# Fitting a nanobody to a MORN repeat protein

The site on this MORN repeat protein from Rhodobacterales poses a mixed chemical problem. Its strands display tyrosine, tryptophan and phenylalanine rings, while the adjoining loops are rich in aspartate and glutamate. A binder has to cover the rings while leaving the acids either water or a polar partner.

The target sequence is: MRHFLCAAVAAFAATPLWAGELASGDEITSTISGNTVQGSMADGSAYTEFYDTDGTIKGADYTGAWRVEDDQMCFDYGEEENCWGVAIDGESVTWMNGDTADGTGTVVSGNPNEF

The starting nanobody is: QVQLQESGGGLVQAGGSLRLSCAASGRTISDYATGWYRQAPGKEREFVATILRRGSTFYADSVKGRFTISRDNAKNTVYLQMNSLKPEDTAVYYCAARQKRPGPGFDLSVSSIDYWGQGTQVTVSS

This is the structural model for those sequences.
């Protein structure tokens, strides 16, 4: 008679390190508004954008609109609007889709590229 | 997949005008951000103009005020009206389409393009 003892293996679910660190809408605004973010998305797309205080996104050859709602930052370039939660750690931001990190960026003060 | 076919290129004197057409087949052109890129001899391919799914347009600084992009959804075609042409506008012009991408970022670089046409030559003589 073969009995396998079921050892209770404690499975440690890897939770995202920043699950409790998502910024509020006010923190997003204070960090982003009037500043530039340079980074990349998980699909490898690179970006550099100035987020003007009037809700305008300014890039090298394009513009868009940004806003903060429901503790998320939303982006609209003339296509569908897309929104992320934001994890902020110093000058680093992570664009969060639920528990998934969809991209990263570094905040630079002002509009150094003069977009 | 979408197929793109350019037409309307040719030889024109400086100061003249041309209208390029990009006819799409296989898919609906308005499902893509569609644009024009150009490549002069010995140079890298560069952005010229784009029209987004909802109709917003963006232009390279070198063509602003001279070129106009438009779309006719009934004909599944995108146009580039090129006015006040200069010798430095001489290039092969490519129609290009890219799939929607979520933000942040809006990439107009050549590497962001998913579908290319075969190109049409524009030559501007001085």
């Amino acid at each position: 008679m073969r009995h396998f003892l079921c050892a209770a293996v404690a499975a440690f679910a890897a939770t995202p390190l920043w699950a409790g660190e998502l910024a509020s809408g006010d923190e997003i605004t204070s960090t982003i508004s009037g500043n530039t973010v340079q980074g990349s998305m998980a699909d490898g797309s690179a970006y550099t954008e100035f987020y003007d205080t009037d809700g305008t996104i300014k890039g090298a050859d394009y513009t868009g609109a940004w806003r903060v709602e429901d503790d998320q930052m939303c982006f609209d370039y003339g296509e569908e609007e897309n929104c992320w939660g934001v994890a902020i750690d110093g000058e680093s931001v992570t664009w969060m889709n639920g528990d998934t990190a969809d991209g990263t960026g570094t905040v630079v003060s002002g509009n150094p590229n003069e977009f | 997949q979408v197929q793109l076919q350019e037409s309307g290129g040719g030889l024109v004197q400086a100061g003249g005008s041309l209208r390029l057409s990009c006819a799409a087949s296989g898919r609906t052109i308005s499902d893509y951000a569609t644009g024009w890129y150009r490549q002069a001899p010995g140079k890298e391919r560069e952005f010229v103009a784009t029209i987004l799914r909802r109709g917003s347009t963006f232009y390279a600084d070198s063509v602003k005020g001279r070129f106009t992009i438009s779309r006719d959804n009934a004909k599944n075609t995108v146009y580039l009206q090129m006015n006040s042409l200069k010798p430095e506008d001489t290039a092969v012009y490519y129609c290009a389409a890219r799939q929607k991408r979520p933000g942040p970022g809006f990439d107009l670089s050549v590497s962001s393009i998913d579908y290319w046409g075969q190109g049409t030559q524009v030559t501007v003589s001085s």

Residues are numbered sequentially along each chain, not by an antibody scheme. All structures and outcomes here are computed predictions, not measurements. Each step makes one mutation in the current lead, the best design so far.

## CDR2 packing and the CDR3 tip

Step 1 is L52Y in the binder's CDR2, where leucine rests against target G78. Predicted binding is reduced. The variant cannot be placed reliably, so the reason is an inference: a rigid phenol ring may be too bulky beside this target loop.

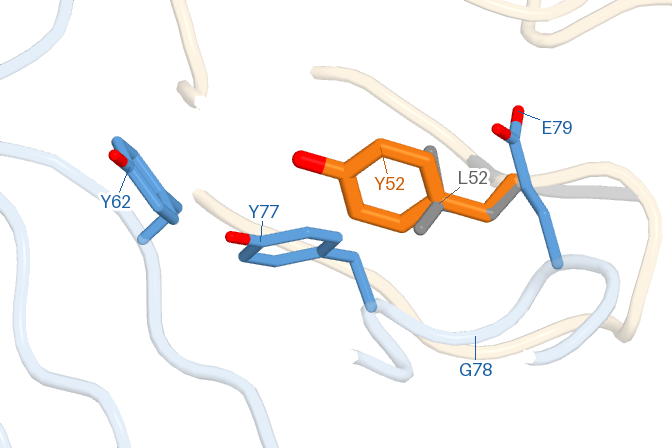
L52Y overlaid on the lead's pose near target Y62, Y77, G78 and E79, with the old side chain gray, the new one orange and target residues blue. Here and below, any dashes link polar atoms that lie close in one sampled model; the text goes by what most predictions agree on, which may be fewer bonds.

Step 2, G105A, changes a CDR3 glycine whose backbone hydrogen-bonds to target E49 and Y77. Computed binding goes down sharply, and no dependable pose emerges. Even a methyl group may crowd this spot or disfavor the backbone shape those bonds require.

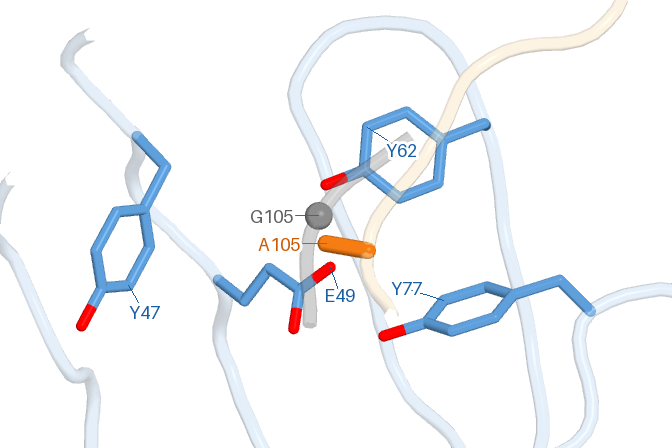
G105A with target Y47, E49, Y62 and Y77.

In step 3, F58Q replaces a CDR2 ring that lies against target Y62 and T63. The variant scores below the current lead. Its placement is uncertain, but flexible, polar glutamine is probably a poor substitute for a flat hydrophobic surface.

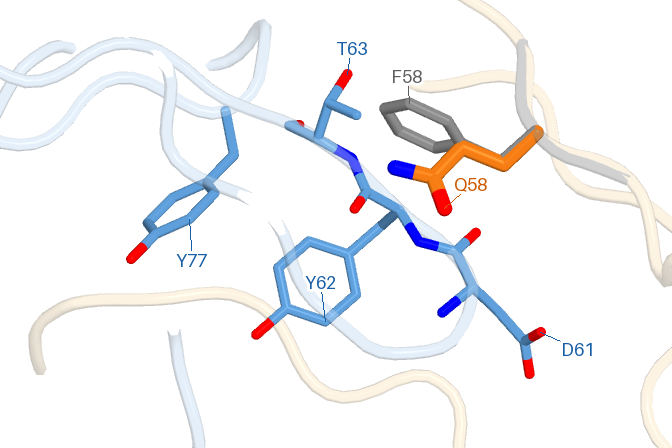
F58Q overlaid on the lead's pose beside target D61, Y62, T63 and Y77.

Step 4, G105I, puts a branched side chain on the glycine bonded to target E49 and Y77. It is predicted to bind worse, with no settled pose. The penalty is smaller than for alanine, suggesting that losing glycine matters more than the size of its replacement.

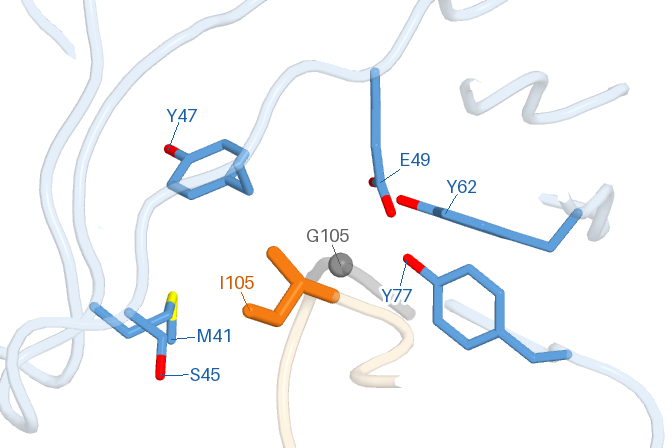
G105I among target M41, S45, Y47, E49, Y62 and Y77.

Step 5 is G103D, at a CDR3 glycine that only grazes target M41, F75, Y77 and W84. Predicted binding is greatly reduced, and the complex has no trustworthy arrangement. Burying a carboxylate among rings is likely costly, and the loop may also need glycine's flexibility. The starting design remains the lead.

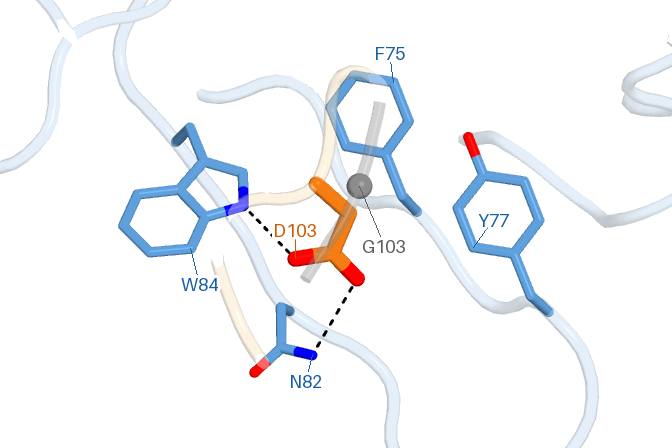
G103D near target F75, Y77, N82 and W84.

## The acidic loop and neighboring tyrosines

Step 6, K100L, replaces a CDR3 lysine that lies along target E79 and E80 and forms a salt bridge with the latter. Predicted binding is improved, and L100 is carried forward. Leucine keeps only the contact with E79. Binder R98 loses its salt bridge to E79, while binder R53 gains one along with a backbone hydrogen bond, and framework F47 meets target D61. This rearrangement may more than repay the lost charge pairs.

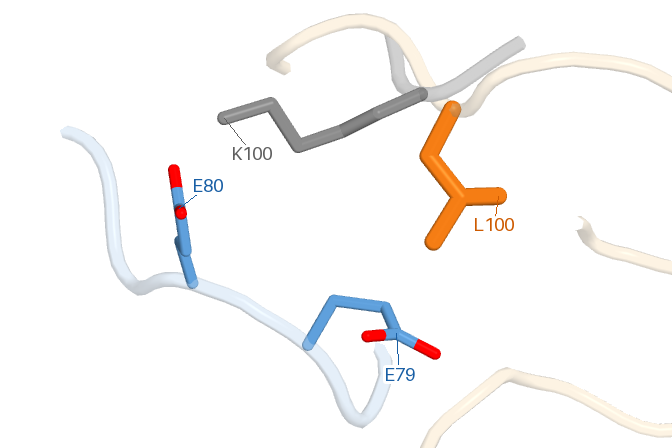
K100L beside target E79 and E80.

Step 7 is F106V, at a CDR3 ring nestled against target Y62 and Y77. Predicted binding is essentially unchanged, so the lead keeps phenylalanine. Valine reaches both tyrosines, which suggests that this contact does not require a ring.

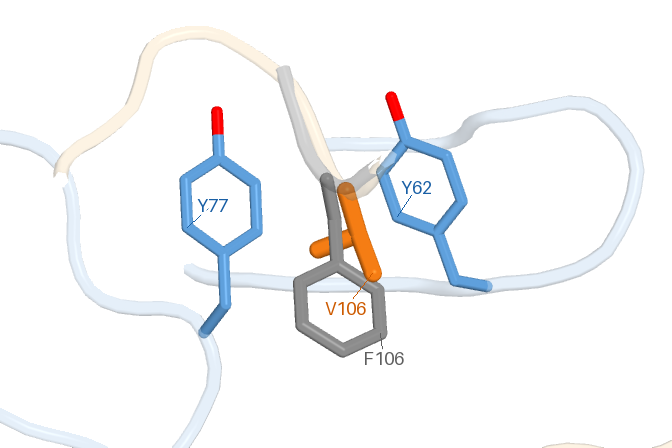
F106V with target Y62 and Y77.

In step 8, S56T adds a methyl group to a CDR2 serine that brushes target G78. The variant scores above the current lead and replaces it. Threonine lightly touches target Y77 as well as G78. It may fill a little space or steady the binder's backbone, though such faint contacts explain little.

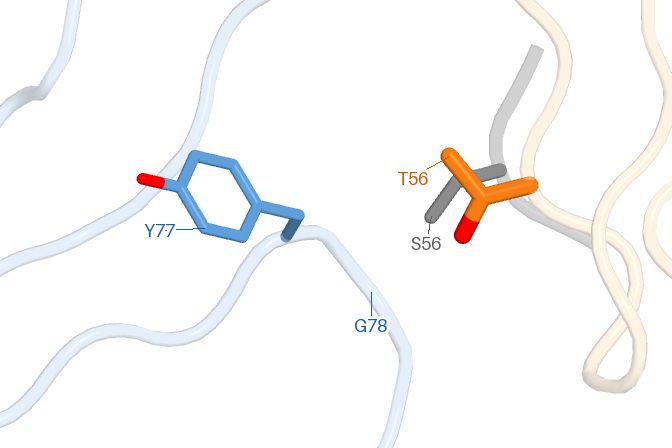
S56T near target Y77 and G78.

Step 9, F58Y, adds a hydroxyl to the binder ring that contacts target Y62 and T63. Computed binding goes down. Tyrosine stays against Y62 and hydrogen-bonds to the T63 backbone, while binder R54 and P104 gain contacts with target G78 and Y47, respectively. However, binder F47 leaves target D61, and binder R53 loses its packing and salt bridge with E79. Accommodating the hydroxyl seems to shift the interface at a net cost.

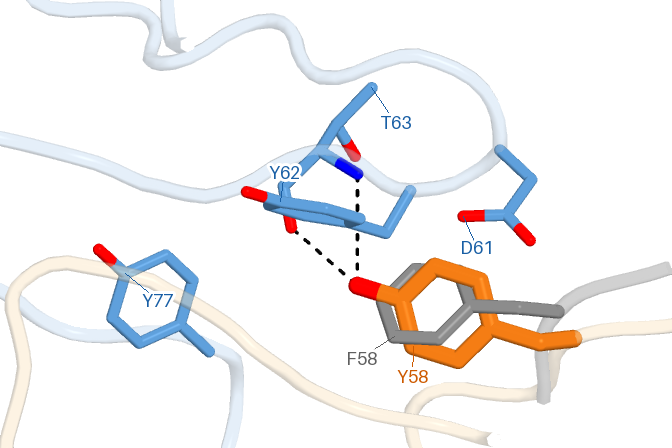
F58Y with target D61, Y62, T63 and Y77.

## The base and tip of CDR3

Step 10 is R98F at the base of CDR3, where the arginine now has no persistent target contact. The variant is predicted to bind better and becomes the current lead. Phenylalanine has no lasting contact either, and binder F106 loses a backbone hydrogen bond to target Y62, so the contacts do not explain the gain. Better internal support for CDR3 is one possibility.

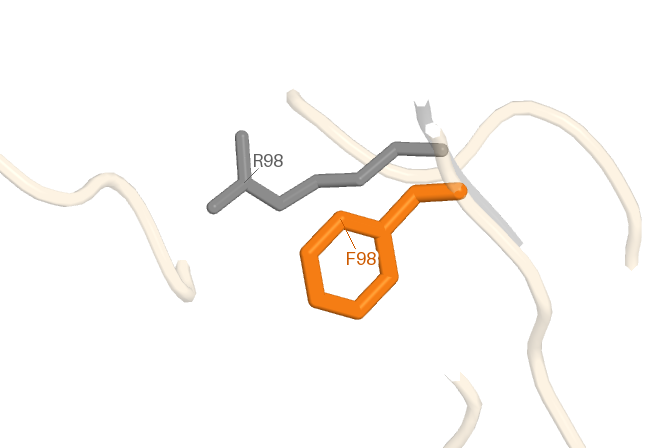
R98F, with no target residue close enough to draw.

Step 11, G105Q, places a polar side chain where the binder's backbone bonds to target E49 and Y77. It scores far below the current lead and yields no reliable pose. Small, branched and polar replacements all lose ground, consistent with a tight space or a turn that suits glycine.

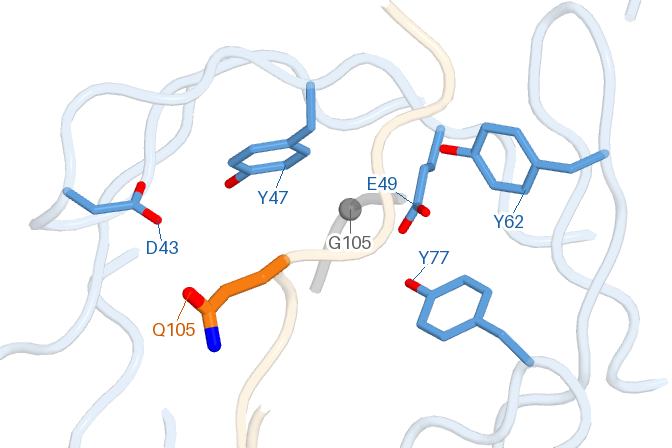
G105Q overlaid on the lead's pose near target D43, Y47, E49, Y62 and Y77.

## Around target E79 and Y77

In step 12, R53H changes the CDR2 arginine that engages target E79 through packing, a salt bridge and a backbone hydrogen bond. Predicted binding is reduced. Histidine retains only the backbone bond. Binder R54 gains its own backbone bond to E79, but L52 loses touch with target G78. Shorter and mostly neutral, histidine probably cannot match arginine's reach and charge.

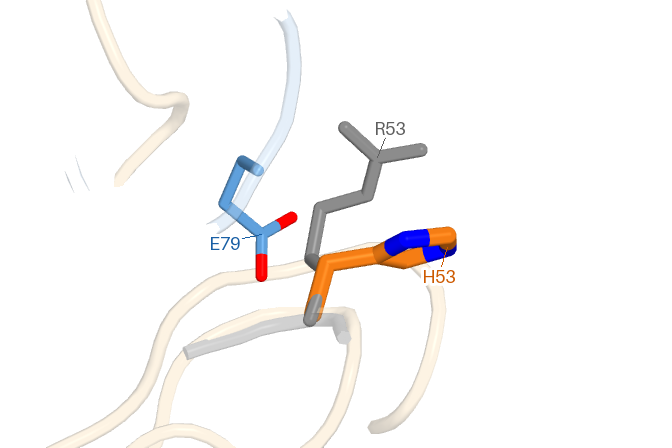
R53H beside target E79.

Step 13, L52A, trims the CDR2 leucine that now sits against target G78 and E79. Computed binding drops steeply, leaving the pose unresolved. Together with the tyrosine result, this suggests a preference for a medium-sized side chain, with alanine leaving a gap and tyrosine fitting awkwardly.

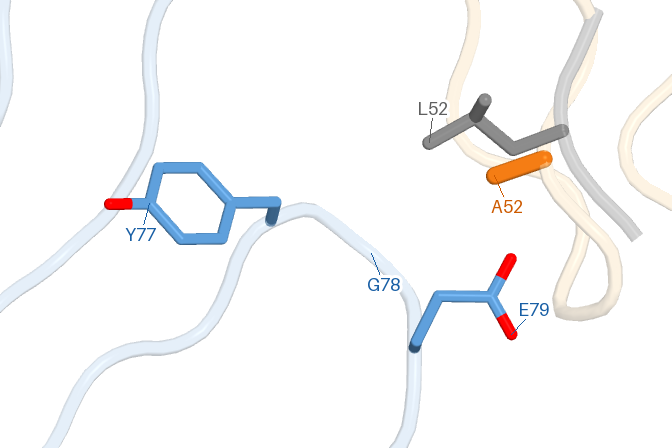
L52A near target Y77, G78 and E79.

Step 14 is L100I, at the CDR3 leucine that leans on target E79. The variant scores about level with the current lead, which keeps leucine. Isoleucine makes the same contact, although binder R54 loses a hydrogen bond to the E79 backbone. The position appears to tolerate either branching pattern.

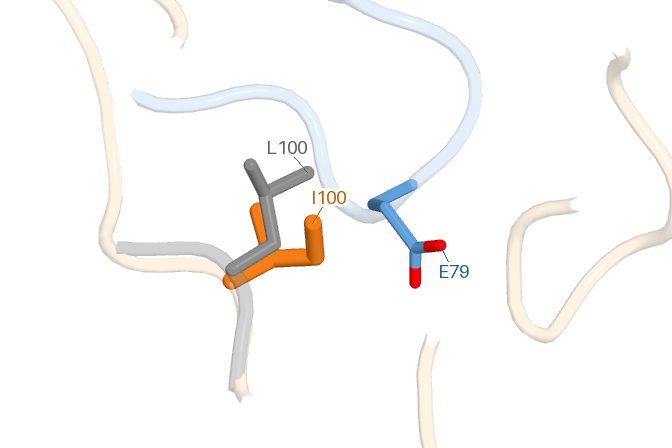
L100I beside target E79.

Step 15 repeats F106V, replacing the ring against target Y62 and Y77 in a lead that has since acquired T56 and F98. Predicted binding is greatly improved, and valine is kept. It touches both tyrosines and restores the backbone hydrogen bond to Y62. Binder P104 gains contact with target Y47, while R54 loses its bond to the E79 backbone. The smaller side chain may let CDR3 seat more closely. Because the same mutation is neutral in step 7, its benefit apparently depends on T56, F98 or both.

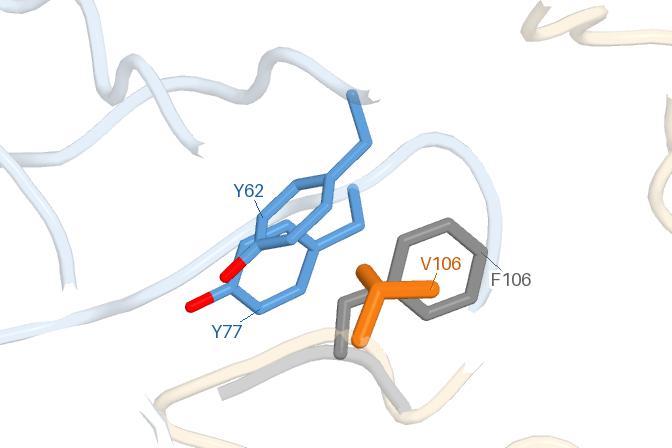
F106V in the T56 and F98 background, with target Y62 and Y77.

## The whole interface

The best design combines S56T, R98F, K100L and F106V. It is predicted to bind far better than the start, and its interface is modelled with confidence.

Its sequence is: QVQLQESGGGLVQAGGSLRLSCAASGRTISDYATGWYRQAPGKEREFVATILRRGTTFYADSVKGRFTISRDNAKNTVYLQMNSLKPEDTAVYYCAAFQLRPGPGVDLSVSSIDYWGQGTQVTVSS

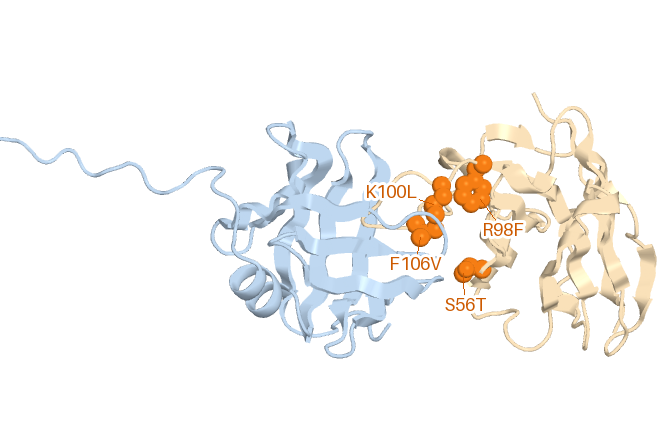
The final complex, with the target pale blue, the binder pale orange and side chains that differ from the start as orange spheres.

On the target's aromatic surface, the predictions favor a compact CDR3 tip. Binder P102 meets target N82 and W84, and P104 sits among target M41, Y47, F75, W84 and W95, though neither proline is varied here. Glycine is preferred at binder position 105, whose backbone bonds to target E49 and Y77. Valine suits position 106 when T56 and F98 are present, even though those two make little or no target contact.

Along the target's acidic loop, the predictions favor a mix of positive charge and aliphatic packing. Binder R53 pairs with E79 and E80, and the untested R54 pairs with E80. Leucine at binder position 52 and leucine or isoleucine at 100 lie against E79. Phenylalanine is preferred at binder position 58, over target Y62 and T63.

The changes to avoid, by these predictions, are a side chain at 105, an acid at 103, a much smaller or bulkier residue at 52, added polarity at 58 and histidine in place of R53.